# Refining an antibody against a Rhodospirillales protein phosphatase

The target is a protein phosphatase from Rhodospirillales: MALPQDPASLNAAAAWQPDLILTLMTVDEIAAKGVTNAVTDVAKLVTDWRHAPIIDYGVPGPAFEAAWPALSTDLHQLIDDGKRVLIHCHGGIGRSGLISARLLVDRGLSPAAAVAAVRSVRPGAIETAEQEHSLTAYAAQK

The starting antibody Fv, with residues labelled HC (heavy chain) or LC (light chain) and numbered sequentially along each: VH: EVQLVQSGAEVKKPGASVKVSCKASGYTFTNRNMHWVRQAPGQGLEWMGRILPVFGDTNYAQKFQGRVTMTRDTSISTAYMELSRLRSDDTAVYYCARGYLDYWGQGTLVTVSS VL: QSVLTQPPSVSEAPRQRVTISCSGSSSNIGIRRVHWYQQLPGKAPKLLIYYNNGRPAGVSDRFSGSKSGTSASLAISGLQSEDEADYYCAAWDSSEYVLVFGGGTKLTVL

Folding the sequences together gives this model.
């Protein structure tokens, strides 16, 4: 999902009633784009806000991968319990699409099937070849 | 394992301030929000506010607005709660708790007496 | 003060079943998930039930949670003496952006 930056989009996110919000934007990106207040307004929608930064147009780095086992366990538990997880970056296409596809791979889809599933609901999701390759590498570790 | 370790018990006089610390370990401190909750003797749990450690952004319960300040030092994974102009009815155990309060500190007794 | 309403106390015999109610409003329990905490005497609260009905690792399946409308319920079956504690419900309030607690319920096992 794209970062809500106006009252209408923030109200739409609130109306969806997320149980957990995962922010994928780095602190440097948030500062450079001048959207700190938009991110903190989104974080106020829930008690369970998580930060797992990925560089814009990038792939998960070592810090992300170190946190991922605990984070992914929690995300899958919430999904199994029928709870709502809102995953956002800035544009809502690249990094959000990649992490959504990663969750589908965890749940048994091939990388190609996971990319297709995410793109079927968000055209253009997973913006770079590096992001697609990172998903294939992730699946191979399984 | 996740641990939240708080500073020790404090005795204060009315009008003073107290600053309680909460050191986090077992997870990346800036990845989760932190809440402060207090409990007066024989009473229930009362939410004071929360901080987002990555930004230092806070929101406080209206009752404490103007008296409470929540801060953090990300270099030592530590959150702080400072309560000023203390009164006798501020005597309580003060807790830090992470996220949706899945992990709690051990509590810090603050006694306010003349 | 708490904004969620719980009975101040409940009691029941060993091996029996008890429920603890938690009443809120449309701005909290009505649209948000409910968590339950157990507080043993002299101890910090501990997460017991999360997101209405989830159990953390190490929590017995004798504990269960549910939610309907603006109310939630904690059920404890097969009561044991070690279940004697205070129990608190909590939910996020979306109108004021605060976490709200119930007043707590003291469970006695007779």
């Amino acid at each position: 999902m794209a970062l809500p930056q106006d009252p209408a989009s923030l109200n739409a996110a609130a109306a969806w009633q997320p149980d957990l919000i995962l922010t994928l934007m780095t602190v440097d990106e948030i500062a450079a784009k001048g959207v700190t207040n938009a991110v903190t307004d989104v974080a106020k929608l829930v008690t369970d806000w998580r930060h797992a930064p990925i560089i814009d147009y990038g792939v998960p780095g070592p810090a992300f991968e170190a946190a991922w086992p605990a984070l992914s366990t929690d995300l899958h538990q919430l999904i199994d319990d029928g709870k709502r997880v809102l995953i956002h970056c800035h544009g809502g296409i690249g990094r959000s699409g990649l992490i959504s596809a990663r969750l589908l791979v965890d749940r048994g889809l091939s990388p190609a099937a996971a990319v297709a599933a995410v793109r079927s609901v968000r055209p253009g999701a997973i913006e770079t070849a590096e992001q697609e390759h990172s998903l294939t590498a992730y699946a191979a570790q399984k | 394992e996740v641990q939240l370790v708080q500073s020790g018990a404090e005795v204060k006089k009315p009008g003073a301030s107290v600053k309680v610390s909460c050191k986090a370990s077992g997870y990346t401190f800036t990845n989760r929000n932190m809440h402060w909750v207090r409990q007066a003797p024989g009473q229930g749990l009362e939410w004071m506010g929360r901080i987002l450690p990555v930004f230092g952004d806070t929101n406080y319960a209206q009752k404490f607005q103007g008296r409470v300040t929540m801060t953090r030092d990300t270099s030592i994974s530590t959150a702080y709660m400072e309560l000023s102009r203390l009164r006798s009815d501020d005597t309580a155990v003060y807790y830090c708790a992470r996220g949706y309060l899945d992990y709690w500190g051990q509590g810090t007794l603050v006694t306010v007496s003349s | 003060q708490s904004v969620l309403t719980q009975p101040p106390s409940v009691s029941e015999a060993p091996r029996q079943r008890v429920t603890i109610s938690c009443s809120g409003s449309s701005s909290n329990i009505g649209i948000r998930r409910v968590h339950w905490y157990q507080q043993l005497p002299g101890k910090a609260p501990k997460l017991l039930i999360y997101y209405n009905n989830g159990r953390p690792a190490g929590v017995s399946d004798r504990f269960s949670g549910s939610k309907s409308g603006t109310s939630a319920s904690l059920a404890i079956s097969g009561l044991q003496s070690e279940d004697e504690a205070d129990y608190y419900c909590a939910a996020w309030d979306s109108s004021e952006y605060v976490l709200v607690f119930g007043g707590g319920t003291k469970l006695t096992v007779l």

All structures and outcomes here are model predictions, and none has been checked by experiment.

## 1. HC R32Q/V54Q and LC N52W

HC R32 forms a salt bridge with target D48 and lies against the like-charged target R50. HC V54 packs on target W49, and LC N52 grazes target K83.

If the binder takes on these changes, its engagement will likely be impaired, so the start remains the working design. HC Q32 loses the salt bridge, HC Q54 trades W49 for target V27 and H51, and LC W52 adds no contacts. Either loss could be responsible.

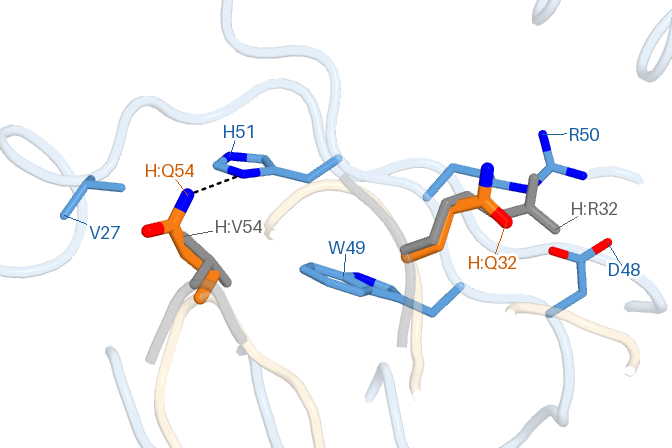
HC R32Q/V54Q near target D48, W49, R50 and H51, with old side chains gray, new ones orange and target residues blue. Here and below, any dashes link polar atoms that lie close in one sampled model; the text counts only contacts that most of the models share.

## 2. HC F55S

HC F55 rests on a largely hydrophobic patch formed by target I30, T36, V39, T40 and W49.

The change appears highly detrimental to predicted binding and is dropped. No reliable bound structure emerges, probably because serine is too small and polar to cover this patch.

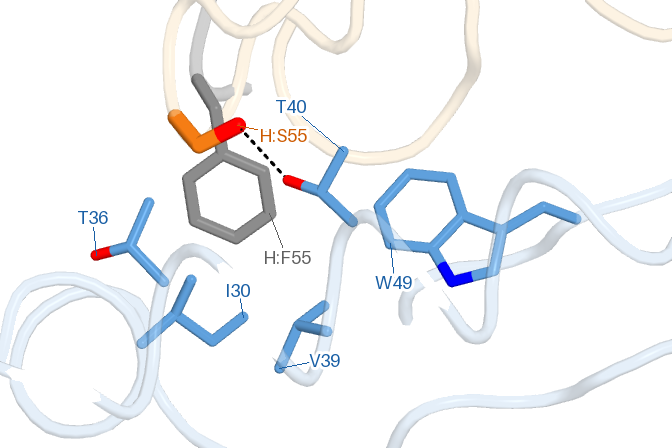
HC F55S beside target I30, V39, T40 and W49.

## 3. LC R32K

LC R32 hydrogen-bonds to the backbone of target P18 and L45.

For LC R32K, predicted binding is higher, making this the working design. Lysine keeps the positive charge but only the L45 bond. Its slimmer tip may fit more easily, though the contacts do not explain the gain.

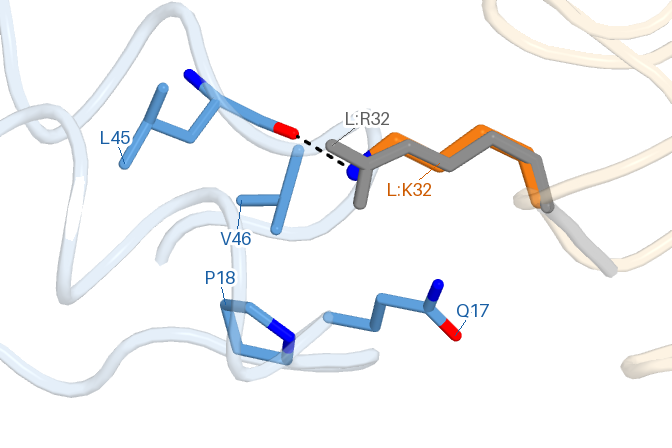
LC R32K near target P18 and L45.

## 4. HC N31T/R32Y/F55L

HC N31 hydrogen-bonds to the backbone of target H51, HC R32 sits between target D48 and R50, and HC F55 covers the hydrophobic patch.

With these changes, engagement will likely be enhanced, and all three carry forward. HC T31 keeps the backbone pairing and packs on target R50, while HC Y32 hydrogen-bonds to target R50 and D74. HC L55 stays hydrophobic but only brushes the patch. Replacing charge repulsion with a hydrogen bond may help, although no change is tested alone.

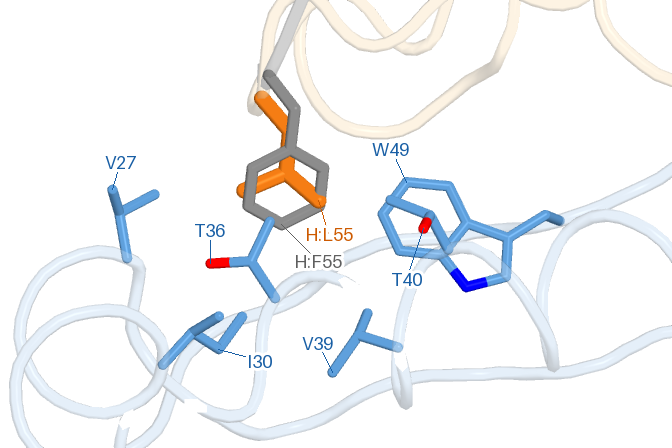
HC F55L facing target V27, I30, V39 and W49.

## 5. HC N33P and LC N53D/Y97H/L99V

HC N33 hydrogen-bonds to the backbone of target T47, which LC L99 grazes. LC N53 hydrogen-bonds to target K83, and LC Y97 packs on target K44.

The set appears beneficial to predicted binding and joins the working design. LC D53 makes a salt bridge with K83, and LC H97 adds a bond to the K44 backbone. Proline gives up its predecessor's bond, but HC R50 now bonds to the backbone of target A43, V46 and T47. These polar gains plausibly outweigh that loss.

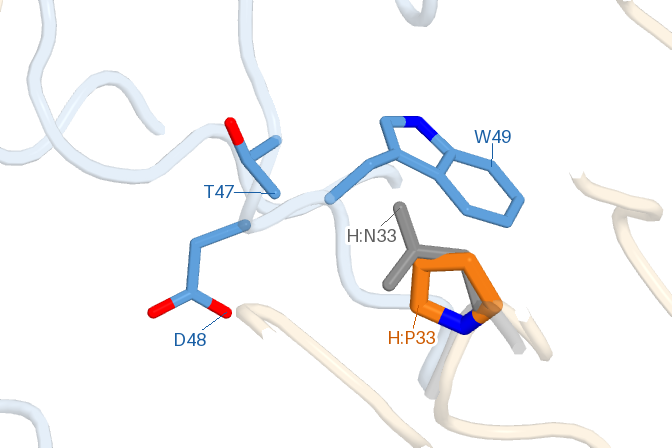
HC N33P next to target T47, D48 and W49.

## 6. HC T28V/R50K/G99R and LC I31L

HC R50 holds that stretch of target backbone. The others touch the target lightly: HC T28 at A66 and A67, HC G99 at T47, and LC I31 at Q17.

For this variant, predicted binding is far lower, and it is discarded. The complex cannot be modelled with confidence. Lysine may fail to reproduce arginine's spread of hydrogen bonds, or arginine may not fit where glycine was.

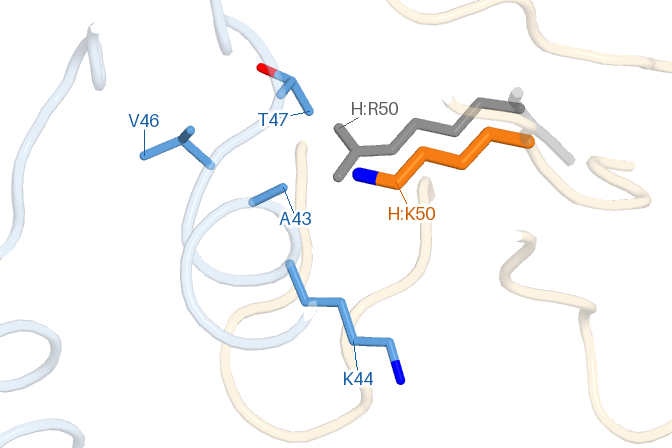
HC R50K beside target A43, V46 and T47.

## 7. LC V98T

LC V98 has no consistent contact with the target.

If the binder takes on LC V98T, engagement will likely be preserved, and the working design keeps valine. The similarly sized threonine also makes no lasting contact, which probably explains the indifference.

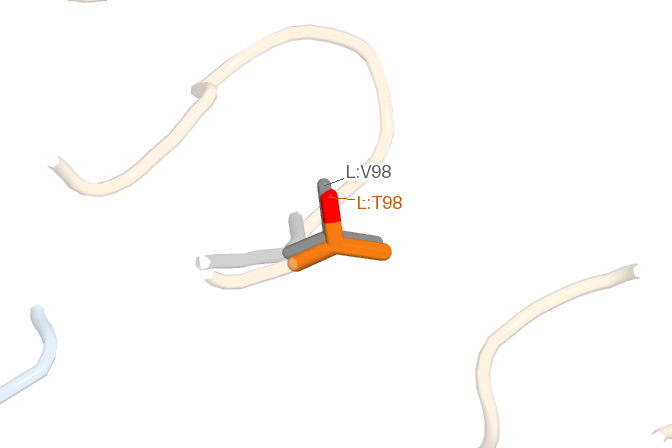
LC V98T, with no target residue close enough to show.

## 8. LC I31V/N52D

LC I31 skims target Q17, while LC N52 makes no stable contact.

The pair appears beneficial to predicted binding and is kept. Neither new residue gains a contact, though LC Y51 now packs on target D48. A small loop adjustment is possible, but the cause is unclear.

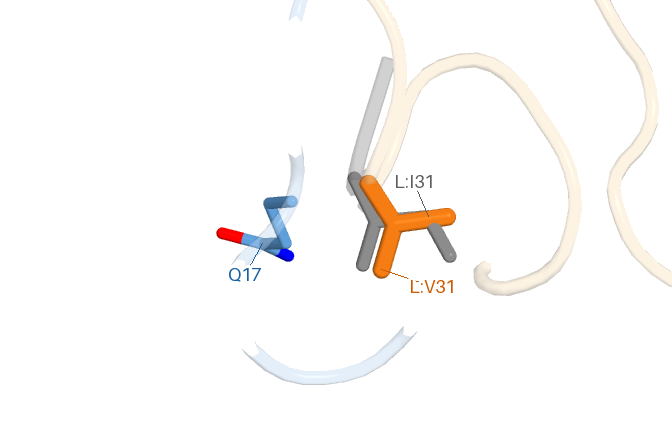
LC I31V near target Q17.

## 9. HC T31Y/L55W/Y100V and LC Y51H

HC T31 contacts target R50 and H51, HC L55 brushes the hydrophobic patch, and HC Y100 packs on target T47 and D48. LC Y51 lies against target D19, D48, L78 and K83, hydrogen-bonding to D48 and the D19 backbone.

For this combination, predicted binding is much lower, so it is set aside. HC Y31 and HC W55 both touch more of the target, and HC V100 keeps the same neighbours, but LC H51 loses the D19 bond. That loss, or strain from the larger rings, may outweigh the added packing.

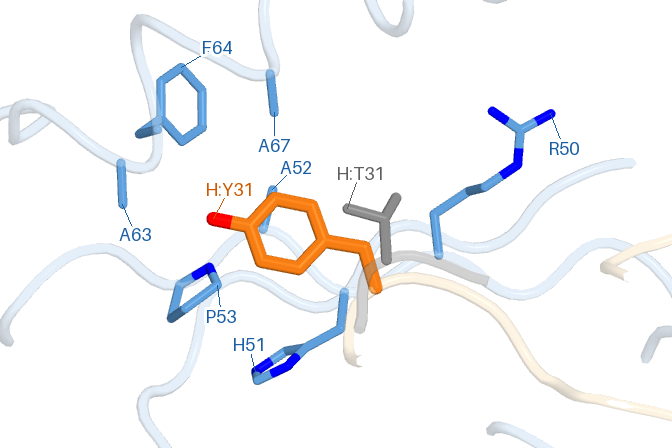
HC T31Y among target R50, H51, A52, P53 and A67.

## 10. HC T31N/Y32R/P33N and LC R33K

HC T31 and HC Y32 pack on target R50, the tyrosine also hydrogen-bonding to it, and HC P33 packs on target W49. LC R33 forms a salt bridge with target D19, close to target K83.

With these changes, engagement will likely be severely impaired, and none is kept. The three HC reversions restore the bridge to target D48 but also the repulsion with target R50, and HC R50 loses two backbone bonds. LC K33 retains its salt bridge, so suspicion falls mainly on the heavy chain.

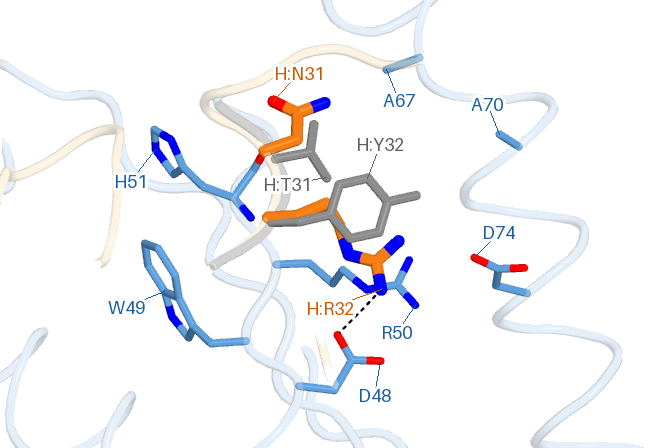
HC T31N/Y32R near target D48, R50 and H51.

## 11. HC Y32H/L55M/G99R and LC R33W

HC Y32 bonds to target R50, and LC R33 pairs with target D19. HC L55 and HC G99 lightly touch the hydrophobic patch and target T47, respectively.

The set appears strongly detrimental to predicted binding and is dropped. No dependable binding arrangement is found. Tryptophan cannot form the D19 salt bridge, and HC G99R, shared with variant 6, may again cause crowding.

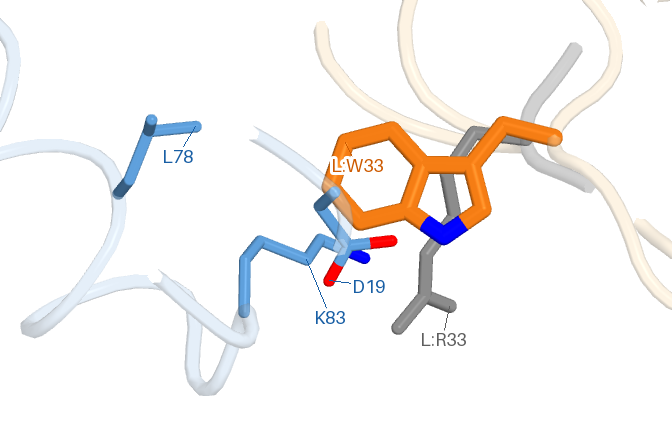
LC R33W beside target D19, L78 and K83.

## 12. HC T28L and LC Y51H/H97Q

HC T28 grazes target A66 and A67, LC Y51 bonds to target D19 and D48, and LC H97 holds target K44.

For this variant, predicted binding is lower, leaving the working design unchanged. HC L28 remains peripheral and LC Q97 preserves the K44 contacts, but LC H51 keeps only its packing on target L78. The shorter ring is the likeliest cause.

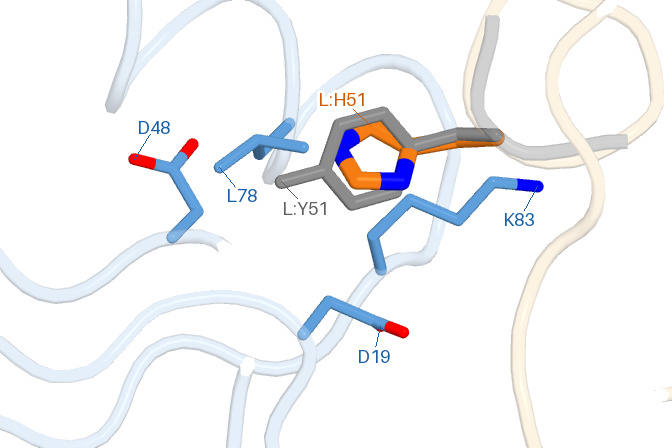
LC Y51H among target D19, D48, L78 and K83.

## 13. HC V54W and LC Y51K/W92I

HC V54 packs on target W49 and H51, and LC Y51 links target D19 and D48. LC W92 covers target K44, V46 and T47, bonding to the K44 backbone.

If the binder adopts these changes, engagement will likely be greatly impaired, so they are rejected. HC W54 reaches more residues and LC K51 forms a salt bridge with D48. However, the D19 backbone bond disappears, LC I92 lets go of K44, and HC R50 loses two bonds. The new contacts seem poor compensation.

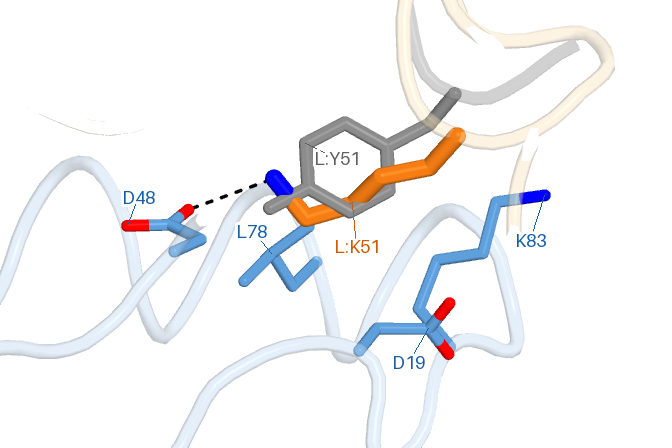
LC Y51K near target D19, D48, L78 and K83.

## 14. HC Y32T/L52V/D57F/Y100L

HC Y32 bonds to target R50. HC L52 packs on target W49, HC D57 on T40, and HC Y100 on T47 and D48.

These changes appear very detrimental to predicted binding and are not kept. HC T32 loses the hydrogen bond, while the other positions keep their partners and HC F57 adds target K44. Three smaller side chains may leave a looser fit.

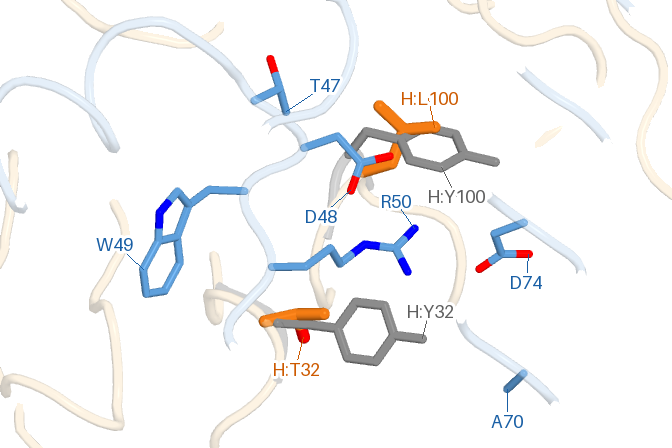
HC Y32T/Y100L near target T47, D48 and R50.

## 15. HC L52F/V54I

Both HC L52 and HC V54 pack on target W49, and the valine also touches target H51.

For this pair, predicted binding is far lower, and the working design stands. HC F52 adds target A43, but HC I54 shifts from W49 to target V27, and HC D57 leaves target T40. The extra bulk probably displaces the loop.

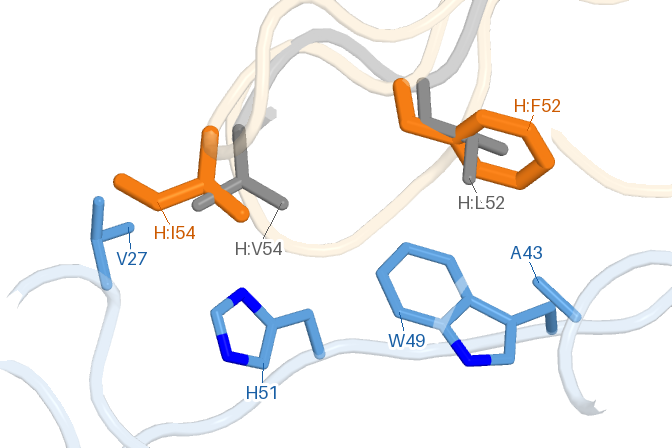
HC L52F/V54I around target V27, A43, W49 and H51.

## 16. LC D53E

LC D53 forms a salt bridge with target K83.

With LC D53E, engagement will likely be preserved, and aspartate stays. Glutamate makes the same bridge, suggesting that the flexible lysine accommodates either length.

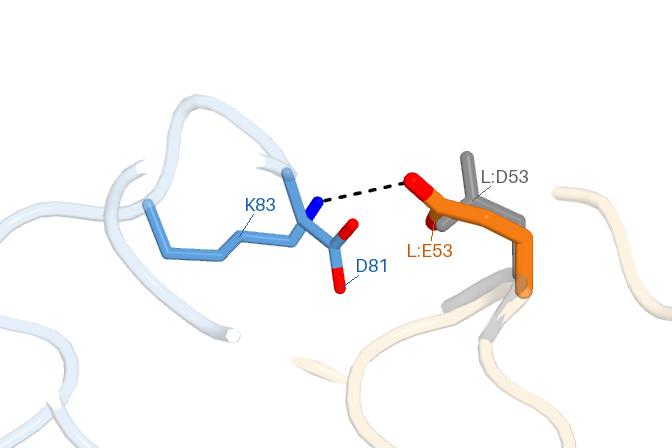
LC D53E near target D81 and K83.

## 17. HC P33L/L52M and LC V31I

HC P33 and HC L52 pack on target W49, and LC V31 skims target Q17.

The set appears inconsequential for predicted binding and is not adopted. Both HC replacements still contact W49, HC M52 adds target T40, and LC I31 packs on Q17. These gains may offset the backbone bonds lost by HC R50 and LC H97.

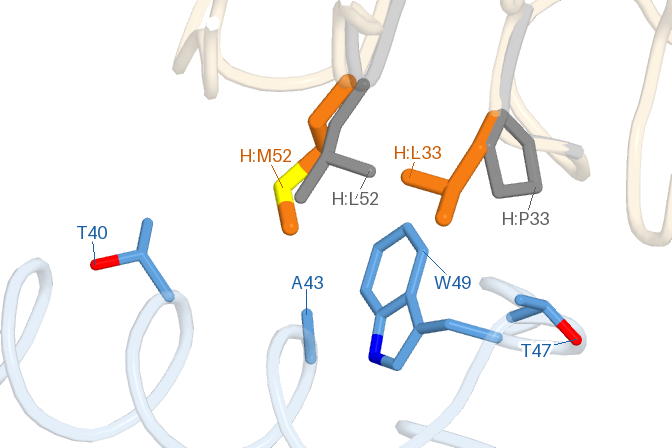
HC P33L/L52M beside target T40 and W49.

## What this target wants

The best design is variant 8, which carries HC N31T/R32Y/N33P/F55L and LC I31V/R32K/N52D/N53D/Y97H/L99V. It has a confidently modelled interface and is predicted to bind far better than the start: VH: EVQLVQSGAEVKKPGASVKVSCKASGYTFTTYPMHWVRQAPGQGLEWMGRILPVLGDTNYAQKFQGRVTMTRDTSISTAYMELSRLRSDDTAVYYCARGYLDYWGQGTLVTVSS VL: QSVLTQPPSVSEAPRQRVTISCSGSSSNIGVKRVHWYQQLPGKAPKLLIYYDDGRPAGVSDRFSGSKSGTSASLAISGLQSEDEADYYCAAWDSSEHVVVFGGGTKLTVL

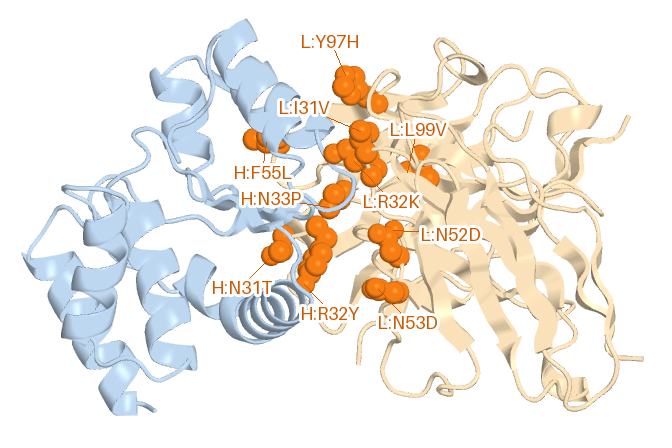
The final complex, with the target pale blue, the binder pale orange and side chains that differ from the start as orange spheres.

The predictions favor hydrogen bonds to the target's exposed backbone: HC R50 to A43, V46 and T47, HC T31 to H51, LC K32 to L45, and LC W92 and LC H97 to K44. They also favor tyrosine at HC 32, facing target R50, and at LC 51, linking target D19 and D48. Charges are best matched, with LC R33 opposite target D19 and either acid at LC 53 opposite target K83.

Around target W49, the preference is for moderately sized hydrophobic side chains at HC 33, 52, 54 and 55, with HC Y100 covering neighbouring T47 and D48. Serine at HC 55 is the clearest thing to avoid. Arginine at HC 99, large rings at HC 52 or 54, and replacing LC Y51 or HC Y100 also look unfavorable, though each was tried only alongside other changes. Extra packing or a new salt bridge does not reliably improve predicted binding when established contacts are lost.